# Editing a minibinder against thioredoxin

Target, an actinomycete thioredoxin: MIDPTSDKTEAENTMANTINVSDETFERDVLSSRGTVVVAFWAPWCGPCRMFAPILDETAGDYRDQITVARMNIDENPQSMAKYQVMGVPTTIVFRAGEPVHQFVGAMHKRALVNELGPYLPAATS

Starting binder, 86 residues: SKFMSLKEMKEFVKALGKKGRKILLKFAKEAYENGDPHELVYFILINNPELVKKFTPKDIKKAKKFLMSKEGKKFLKEFIKIIQNQ

Here is the predicted structure of the unmutated complex.
């Protein structure tokens, strides 16, 4: 039997640093954030996005004191999609102090994702 | 209702340059051949800032539905021809 409490505990821990953002909340949640925000653009029709989501969730949990992962559905948020020229999904943009500082396209395994984020993980580079 | 006129198609294609036309052709063929309009719609919006200001999520859904329709297939066939003739 699958234990709902055990499953929720793992997802809850990973999702503690994962938020959903929209065109309307982007300023508050991303641009005005004091920390590093990793914005993941996705869409319901995107198979690779579904595979990438748990990897992003796990990474958000591993670095919960250093980054926030913000999910943005491009079907529901055309303004941010167009502003940041998101031509495909999944696309990930790292924001720091309200500025986009890094961008990459495509799903990847955990190790590759951590390598992409490494230069922007914690204020070790500040 | 009507997604793009013939004049708008030609102007858009001409403005993209060689690299952009190659990407556009790929996405137009995906929509035409595979019934997969998603990337085409977003590519057009990204390269059409005035259009994206007017587009709601509902308008995106309508555009995708149109491109999957019989009329949309006819439009895509013409669009592909325009792209290939540049």
């Amino acid at each position: 039997m699958i234990d709902p409490t055990s499953d929720k505990t793992e997802a809850e821990n990973t999702m503690a640093n994962t938020i959903n953002v929209s065109d309307e909340t982007f300023e508050r949640d991303v641009l005005s954030s004091r920390g590093t925000v990793v914005v993941a653009f996705w869409a319901p029709w995107c198979g690779p996005c579904r595979m990438f989501a748990p990897i992003l969730d796990e990474t958000a949990g591993d670095y919960r004191d250093q980054i926030t992962v913000a999910r943005m559905n491009i079907d529901e948020n055309p303004q941010s999609m167009a502003k940041y020229q998101v031509m495909g999904v999944p696309t990930t943009i790292v924001f720091r102090a309200g500025e986009p500082v890094h961008q990459f396209v495509g799903a990847m395994h955990k190790r590759a994702l951590v390598n992409e984020l490494g230069p922007y993980l914690p204020a070790a580079t500040s | 209702s009507k997604f793009m006129s013939l004049k708008e198609m030609k102007e858009f294609v001409k403005a993209l340059g060689k690299k952009g036309r190659k990407i556009l052709l790929k996405f137009a063929k995906e929509a035409y051949e595979n019934g997969d309009p998603h990337e085409l719609v977003y590519f057009i919006l990204i390269n059409n800032p005035e259009l994206v200001k007017k587009f709601t999520p509902k308008d995106i859904k309508k555009a995708k539905k149109f491109l999957m329709s019989k009329e949309g297939k006819k439009f895509l066939k013409e669009f592909i021809k325009i792209i290939q003739n540049q």

The site combines the target's loop residues Trp45, Ile74, Asp75, Glu76, Gln85 and Met87 with a helix carrying Pro78, Gln79, Met81 and Ala82. The binder meets it mainly with helix 3, joined by helices 4 and 5. All structures and binding outcomes here are computed, not measured.

Each step edits the working design, the best so far, and is compared with it.

## His38→Ile and Leu45→Ile

Introduce His38→Ile with Leu45→Ile and predicted binding declines. In the starting binder, these helix 3 residues rest against the target's Trp45 and Met81, respectively. The variant has no reliable docked position. Losing a flat ring or adding branching near the helix backbone could each be responsible.

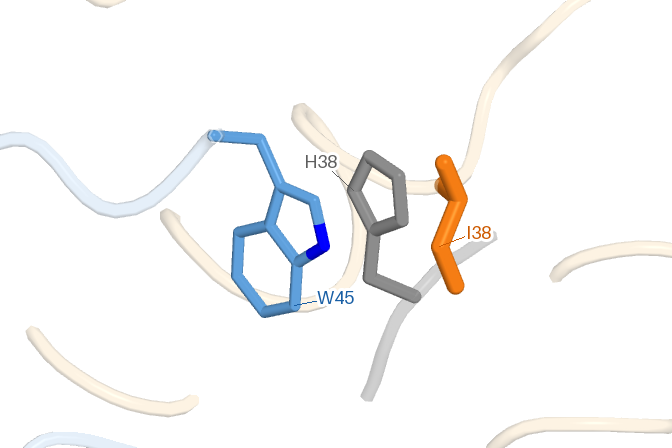
His38→Ile beside the target's Trp45, with the old side chain gray, the new one orange and target residues blue. Only one of the repeated predictions is pictured each time, with dashes for its possible hydrogen bonds; the text counts only contacts that most of the models share.

## His38→Arg

The His38→Arg variant, set against the working design, is a weaker predicted binder. Its placement is also uncertain. Neither isoleucine nor the long, charged arginine reproduces histidine's compact ring, which may be what suits the target's Trp45.

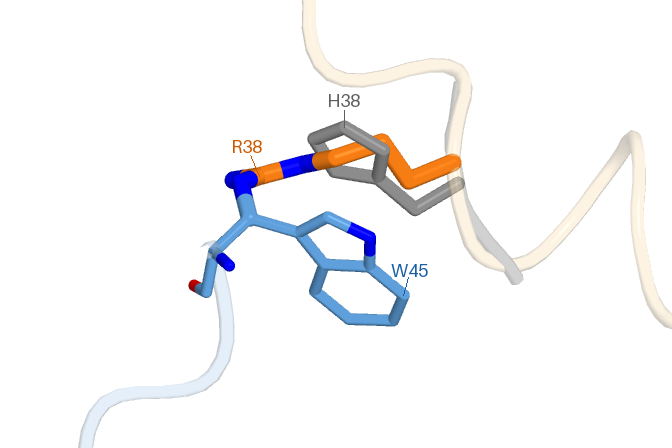
His38→Arg next to the target's Trp45.

## Tyr42→Leu and Val52→Ser

Per the model, Tyr42→Leu with Val52→Ser impairs recognition of the target. Tyr42, on helix 3, lies against the target's Trp45, Ile74 and Met81 and hydrogen-bonds to Asp75. Val52, on helix 4, covers the target's Pro78 and Ala82 and has a backbone hydrogen bond to Gln79.

Leucine lacks the ring and hydroxyl, and serine offers little nonpolar surface. No dependable complex emerges, and either loss could be the cause.

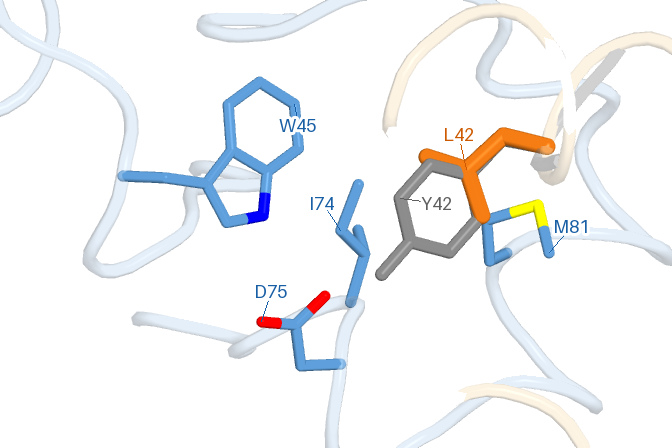
Tyr42→Leu laid onto the earlier design's pose, with the target's Trp45, Ile74, Asp75 and Met81.

## Phe55→Gln and Ile60→Tyr

The variant with Phe55→Gln and Ile60→Tyr is modelled as a weaker binder than the working design. The binder's loop residue Phe55 only grazes the target's Pro78 and Gln79, while Ile60, on helix 5, sits against Pro78. Glutamine might loosen the binder's own packing, or tyrosine might crowd the proline, but the docking is too uncertain to tell.

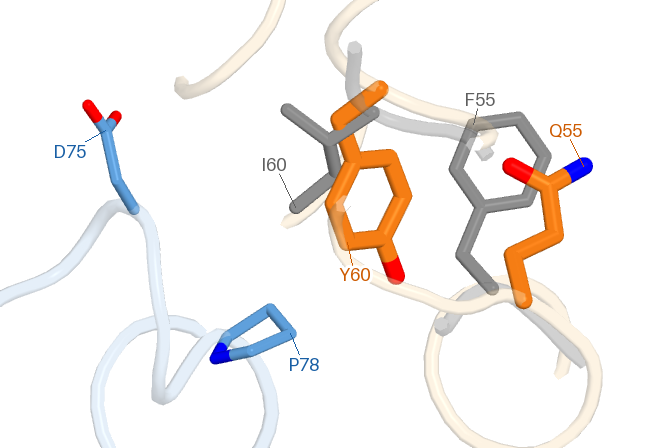
Ile60→Tyr and Phe55→Gln near the target's Asp75 and Pro78.

## Ile46→Gly

With Ile46→Gly, predicted binding goes down. From helix 3, Ile46 reaches the target's Met81, Gln85 and Met87. Glycine removes that whole hydrophobic side chain and tends to destabilize helices, which may explain why the variant finds no settled position.

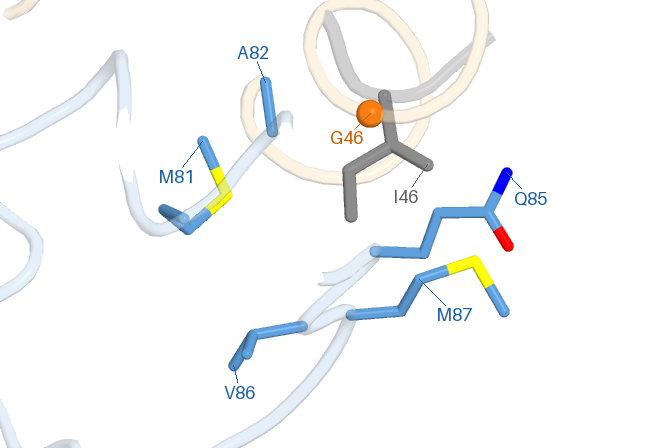
Ile46→Gly among the target's Met81, Ala82, Gln85, Val86 and Met87.

## Tyr42→Trp and Val52→Thr

Under Tyr42→Trp and Val52→Thr, computed engagement of the target wanes. Tryptophan is aromatic but bulkier, and lacks tyrosine's hydroxyl for the target's Asp75. Threonine keeps valine's shape while bringing a polar group to the spot facing Pro78 and Ala82. Without a trustworthy pose, neither edit can be singled out.

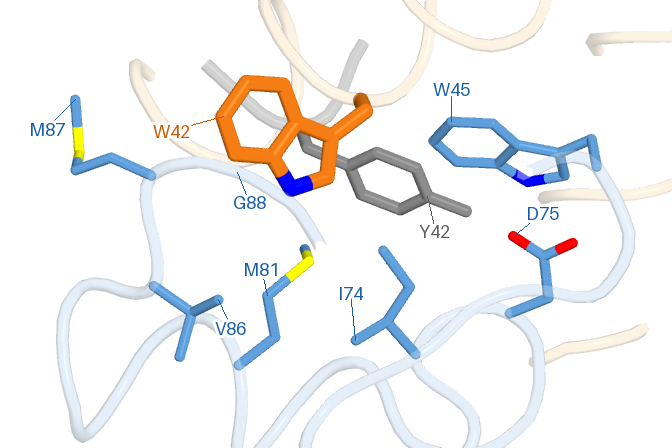
Tyr42→Trp with the target's Trp45, Ile74, Asp75, Met81, Val86, Met87 and Gly88.

## Tyr42→Thr and Lys64→Arg

Introduce Tyr42→Thr with Lys64→Arg and the model gives a decline in binding. Lys64, on helix 5, forms a salt bridge with the target's Asp75, and arginine keeps the necessary charge. Threonine is far too short to span tyrosine's contacts, making it the likelier cause, though the edits are not separated and the complex is poorly defined.

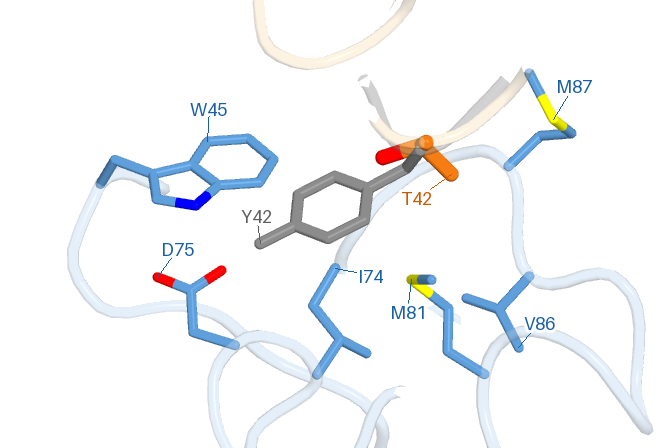
Tyr42→Thr facing the target's Trp45, Ile74, Asp75, Met81, Val86 and Met87.

## Lys2→Pro and Gly35→Asp

The variant with Lys2→Pro and Gly35→Asp, set against the working design, is a far stronger predicted binder. Both positions lie in binder loops and make no steady target contact before or after. Elsewhere, Tyr42 gains a hydrogen bond to the target's Trp45 and contact with Met87, and Ile46 now reaches Ala82.

The edits may steady the fold or shift how helix 3 is presented, but their separate roles are unknown. Both enter the working design.

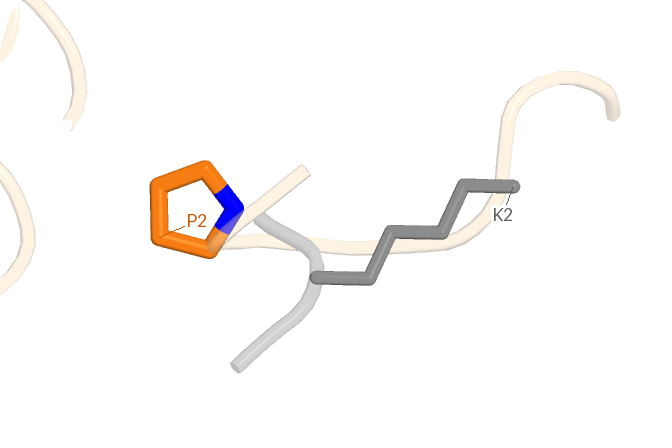
Lys2→Pro with the old binder laid onto the new pose and no target residue close enough to draw.

## Ile46→Ala

Per the model, Ile46→Ala severely impairs recognition. Ile46 now touches the target's Met81, Ala82, Gln85 and Met87, whereas the alanine variant cannot be placed with confidence. Alanine favors helices, so together with the glycine result this points to a need for hydrophobic bulk.

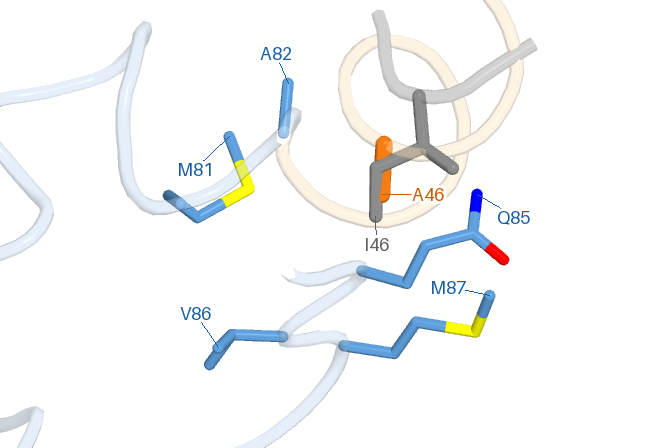
Ile46→Ala amid the target's Met81, Ala82, Gln85, Val86 and Met87.

## Ile44→Val

Built from the working design, the Ile44→Val variant is predicted to be the stronger binder. Position 44 is on helix 3, but neither side chain keeps contact with the target, so contacts do not explain the gain. Trimming one carbon may ease packing within the binder. Val44 is carried forward.

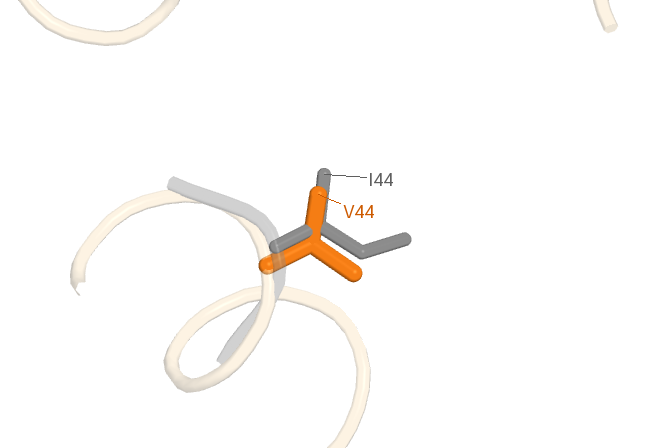
Ile44→Val, with no target residue near enough to be shown.

## Tyr42→Ser and Ile46→Val

With Tyr42→Ser and Ile46→Val, predicted binding drops sharply. Ser42 loses tyrosine's hydrogen bonds to the target's Trp45 and Asp75 and only brushes Trp45, Ile74, Met81 and Met87. Val46 keeps Met81, Gln85 and Met87 but no longer reaches Ala82. The larger contact loss is at position 42, although both edits may contribute.

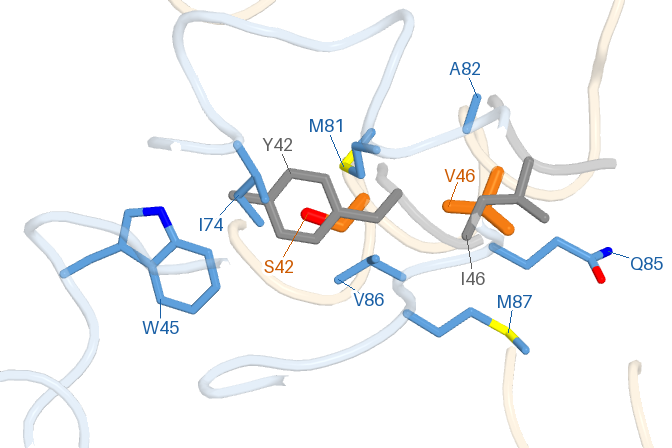
Tyr42→Ser and Ile46→Val with the target's Trp45, Ile74, Met81, Ala82, Gln85, Val86 and Met87.

## Val52→Leu and Phe75→Tyr

Under Val52→Leu and Phe75→Tyr, modelled engagement of the target intensifies. Leu52 still covers the target's Pro78 and Ala82, and packs against Gln79 in place of the backbone hydrogen bond. The binder's Ile60 loses a contact with the target's Asp75.

Binder position 75, on helix 6, makes no lasting target contact with either side chain. Leucine's longer reach is a plausible source of the gain, but it is not tested alone. Both edits join the working design.

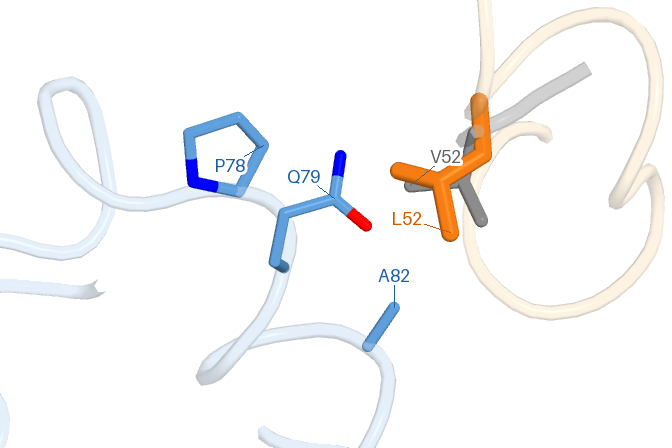
Val52→Leu against the target's Pro78, Gln79 and Ala82.

## Ile60→Val and Lys64→His

Introduce Ile60→Val with Lys64→His and expected binding falls. Val60 keeps the target's Pro78 and adds Asp75, and the binder's Leu52 gains a backbone hydrogen bond to Gln79. However, the shorter, mostly neutral His64 scarcely reaches Asp75. The lost salt bridge may outweigh the new contacts, though valine could share the responsibility.

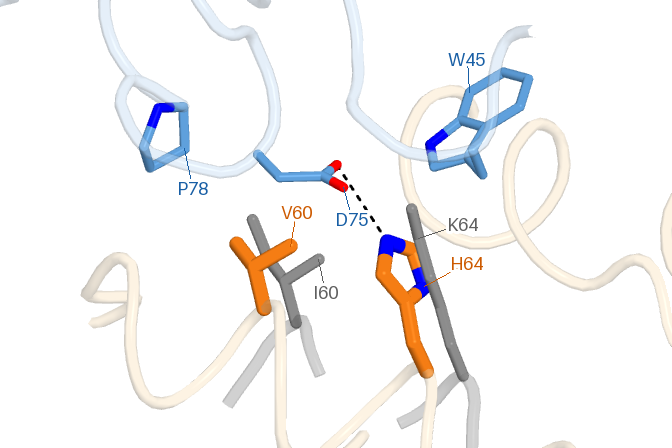
Ile60→Val and Lys64→His near the target's Trp45, Asp75 and Pro78.

## Leu45→Phe

The Leu45→Phe variant, set against the working design, is a much weaker predicted binder. Leucine rests on the target's Met81, and with phenylalanine no convincing complex forms. Since the earlier variant containing Ile45 also fares worse, this spot may depend on leucine's shape as well as its hydrophobicity.

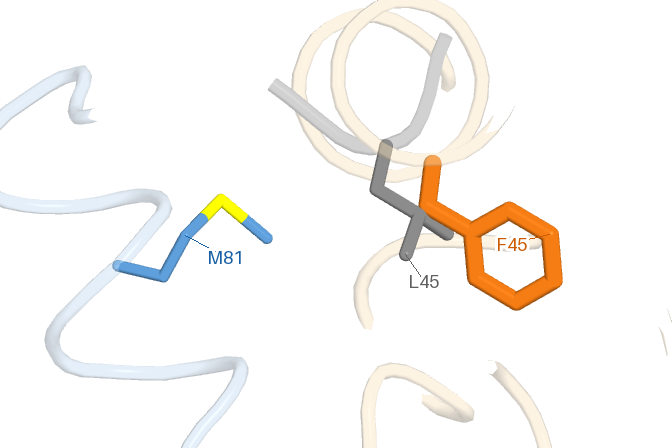
Leu45→Phe laid onto the earlier design's pose, beside the target's Met81.

## Glu39→Asp and Ile60→Asn

Per the model, Glu39→Asp with Ile60→Asn greatly impairs recognition. On helix 3, Asp39 settles against the target's Met87, which Glu39 only skims. Asn60 gives up Pro78 for hydrogen bonds to the target's Asp75, including its backbone, and Leu52 gains a backbone hydrogen bond to Gln79.

These polar bonds compete with water and may not repay the lost cover on the proline. A charge pressed against methionine could also be costly.

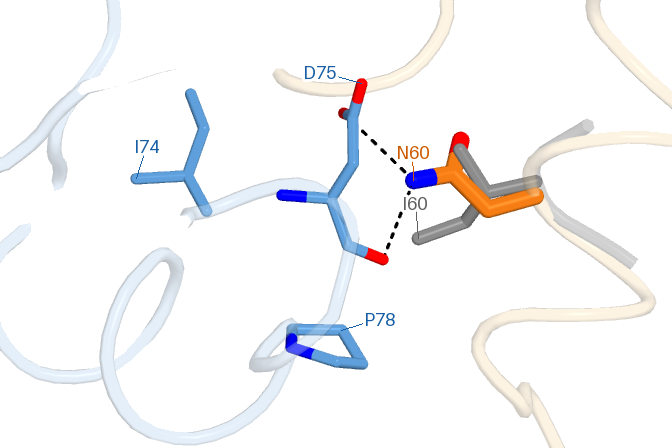
Ile60→Asn with the target's Ile74, Asp75 and Pro78.

## Phe12→Leu and Glu39→Pro

The variant with Phe12→Leu and Glu39→Pro is computed to bind about as well as the working design. Position 12, on helix 1, has no steady target contact either way, and Pro39 touches the target's Met87 as lightly as glutamate does. Neither edit is kept.

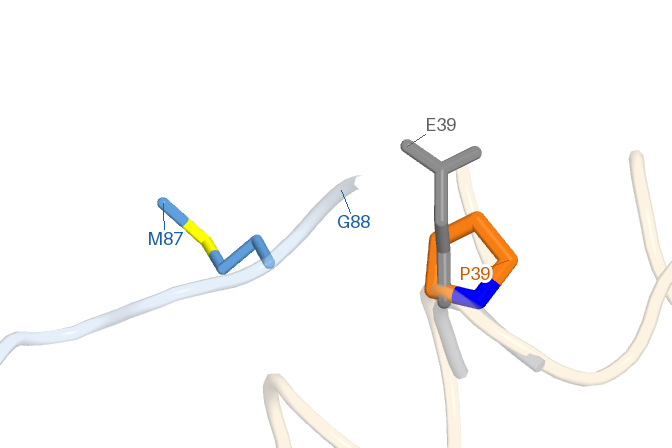
Glu39→Pro near the target's Met87 and Gly88.

## Glu39→Pro

With Glu39→Pro alone, predicted binding stays about the same. Contact with the target's Met87 remains marginal, and proline is probably tolerated because it falls near the start of helix 3. The result suggests that Phe12→Leu also matters little. The working design keeps Glu39.

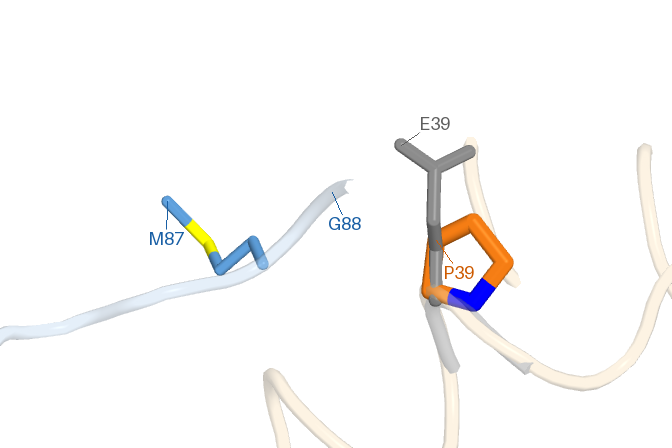
Glu39→Pro as a single edit, alongside the target's Met87 and Gly88.

## The resulting design

The best design overall carries Lys2→Pro, Gly35→Asp, Ile44→Val, Val52→Leu and Phe75→Tyr. It is predicted to bind far better than the start, with a confidently modelled interface.

Final sequence: SPFMSLKEMKEFVKALGKKGRKILLKFAKEAYENDDPHELVYFVLINNPELLKKFTPKDIKKAKKFLMSKEGKKYLKEFIKIIQNQ

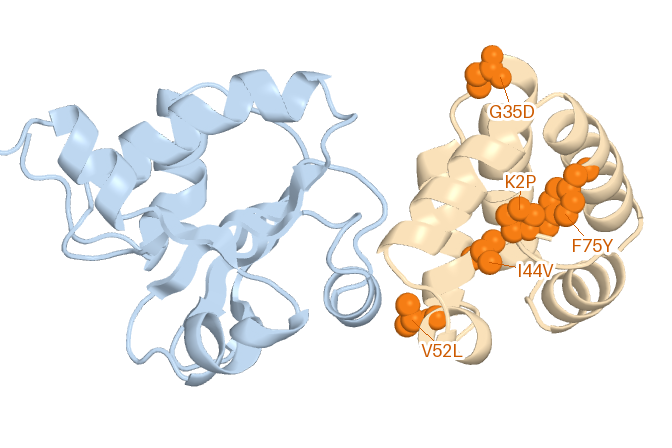
The whole final complex, with the target pale blue, the binder pale orange and side chains that differ from the start as orange spheres.

## What this target wants from a binder

The predictions favor a hydrophobic center on binder helix 3: Ile46 across the target's Met81, Ala82, Gln85 and Met87, and Leu45 against Met81. The binder's Phe27 and Phe43 add cover on Met87. His38 and Tyr42 supply rings that both pack and hydrogen-bond, each to the target's Trp45 and the tyrosine also to Asp75. Every variant replacing Tyr42 fares worse, though each carries a second edit.

Around that center, the predictions favor nonpolar Leu52 and Ile60 over the target's Pro78, and a long, positive side chain such as Lys64 for Asp75. The binder's Pro57 rests on Glu76.

They disfavor shrinking position 46, putting phenylalanine at 45 or arginine at 38, and, less certainly, trading nonpolar cover on Pro78 for polar groups. Positions outside the interface are also worth exploring, since the largest predicted gain comes from a pair of loop edits with no steady target contact.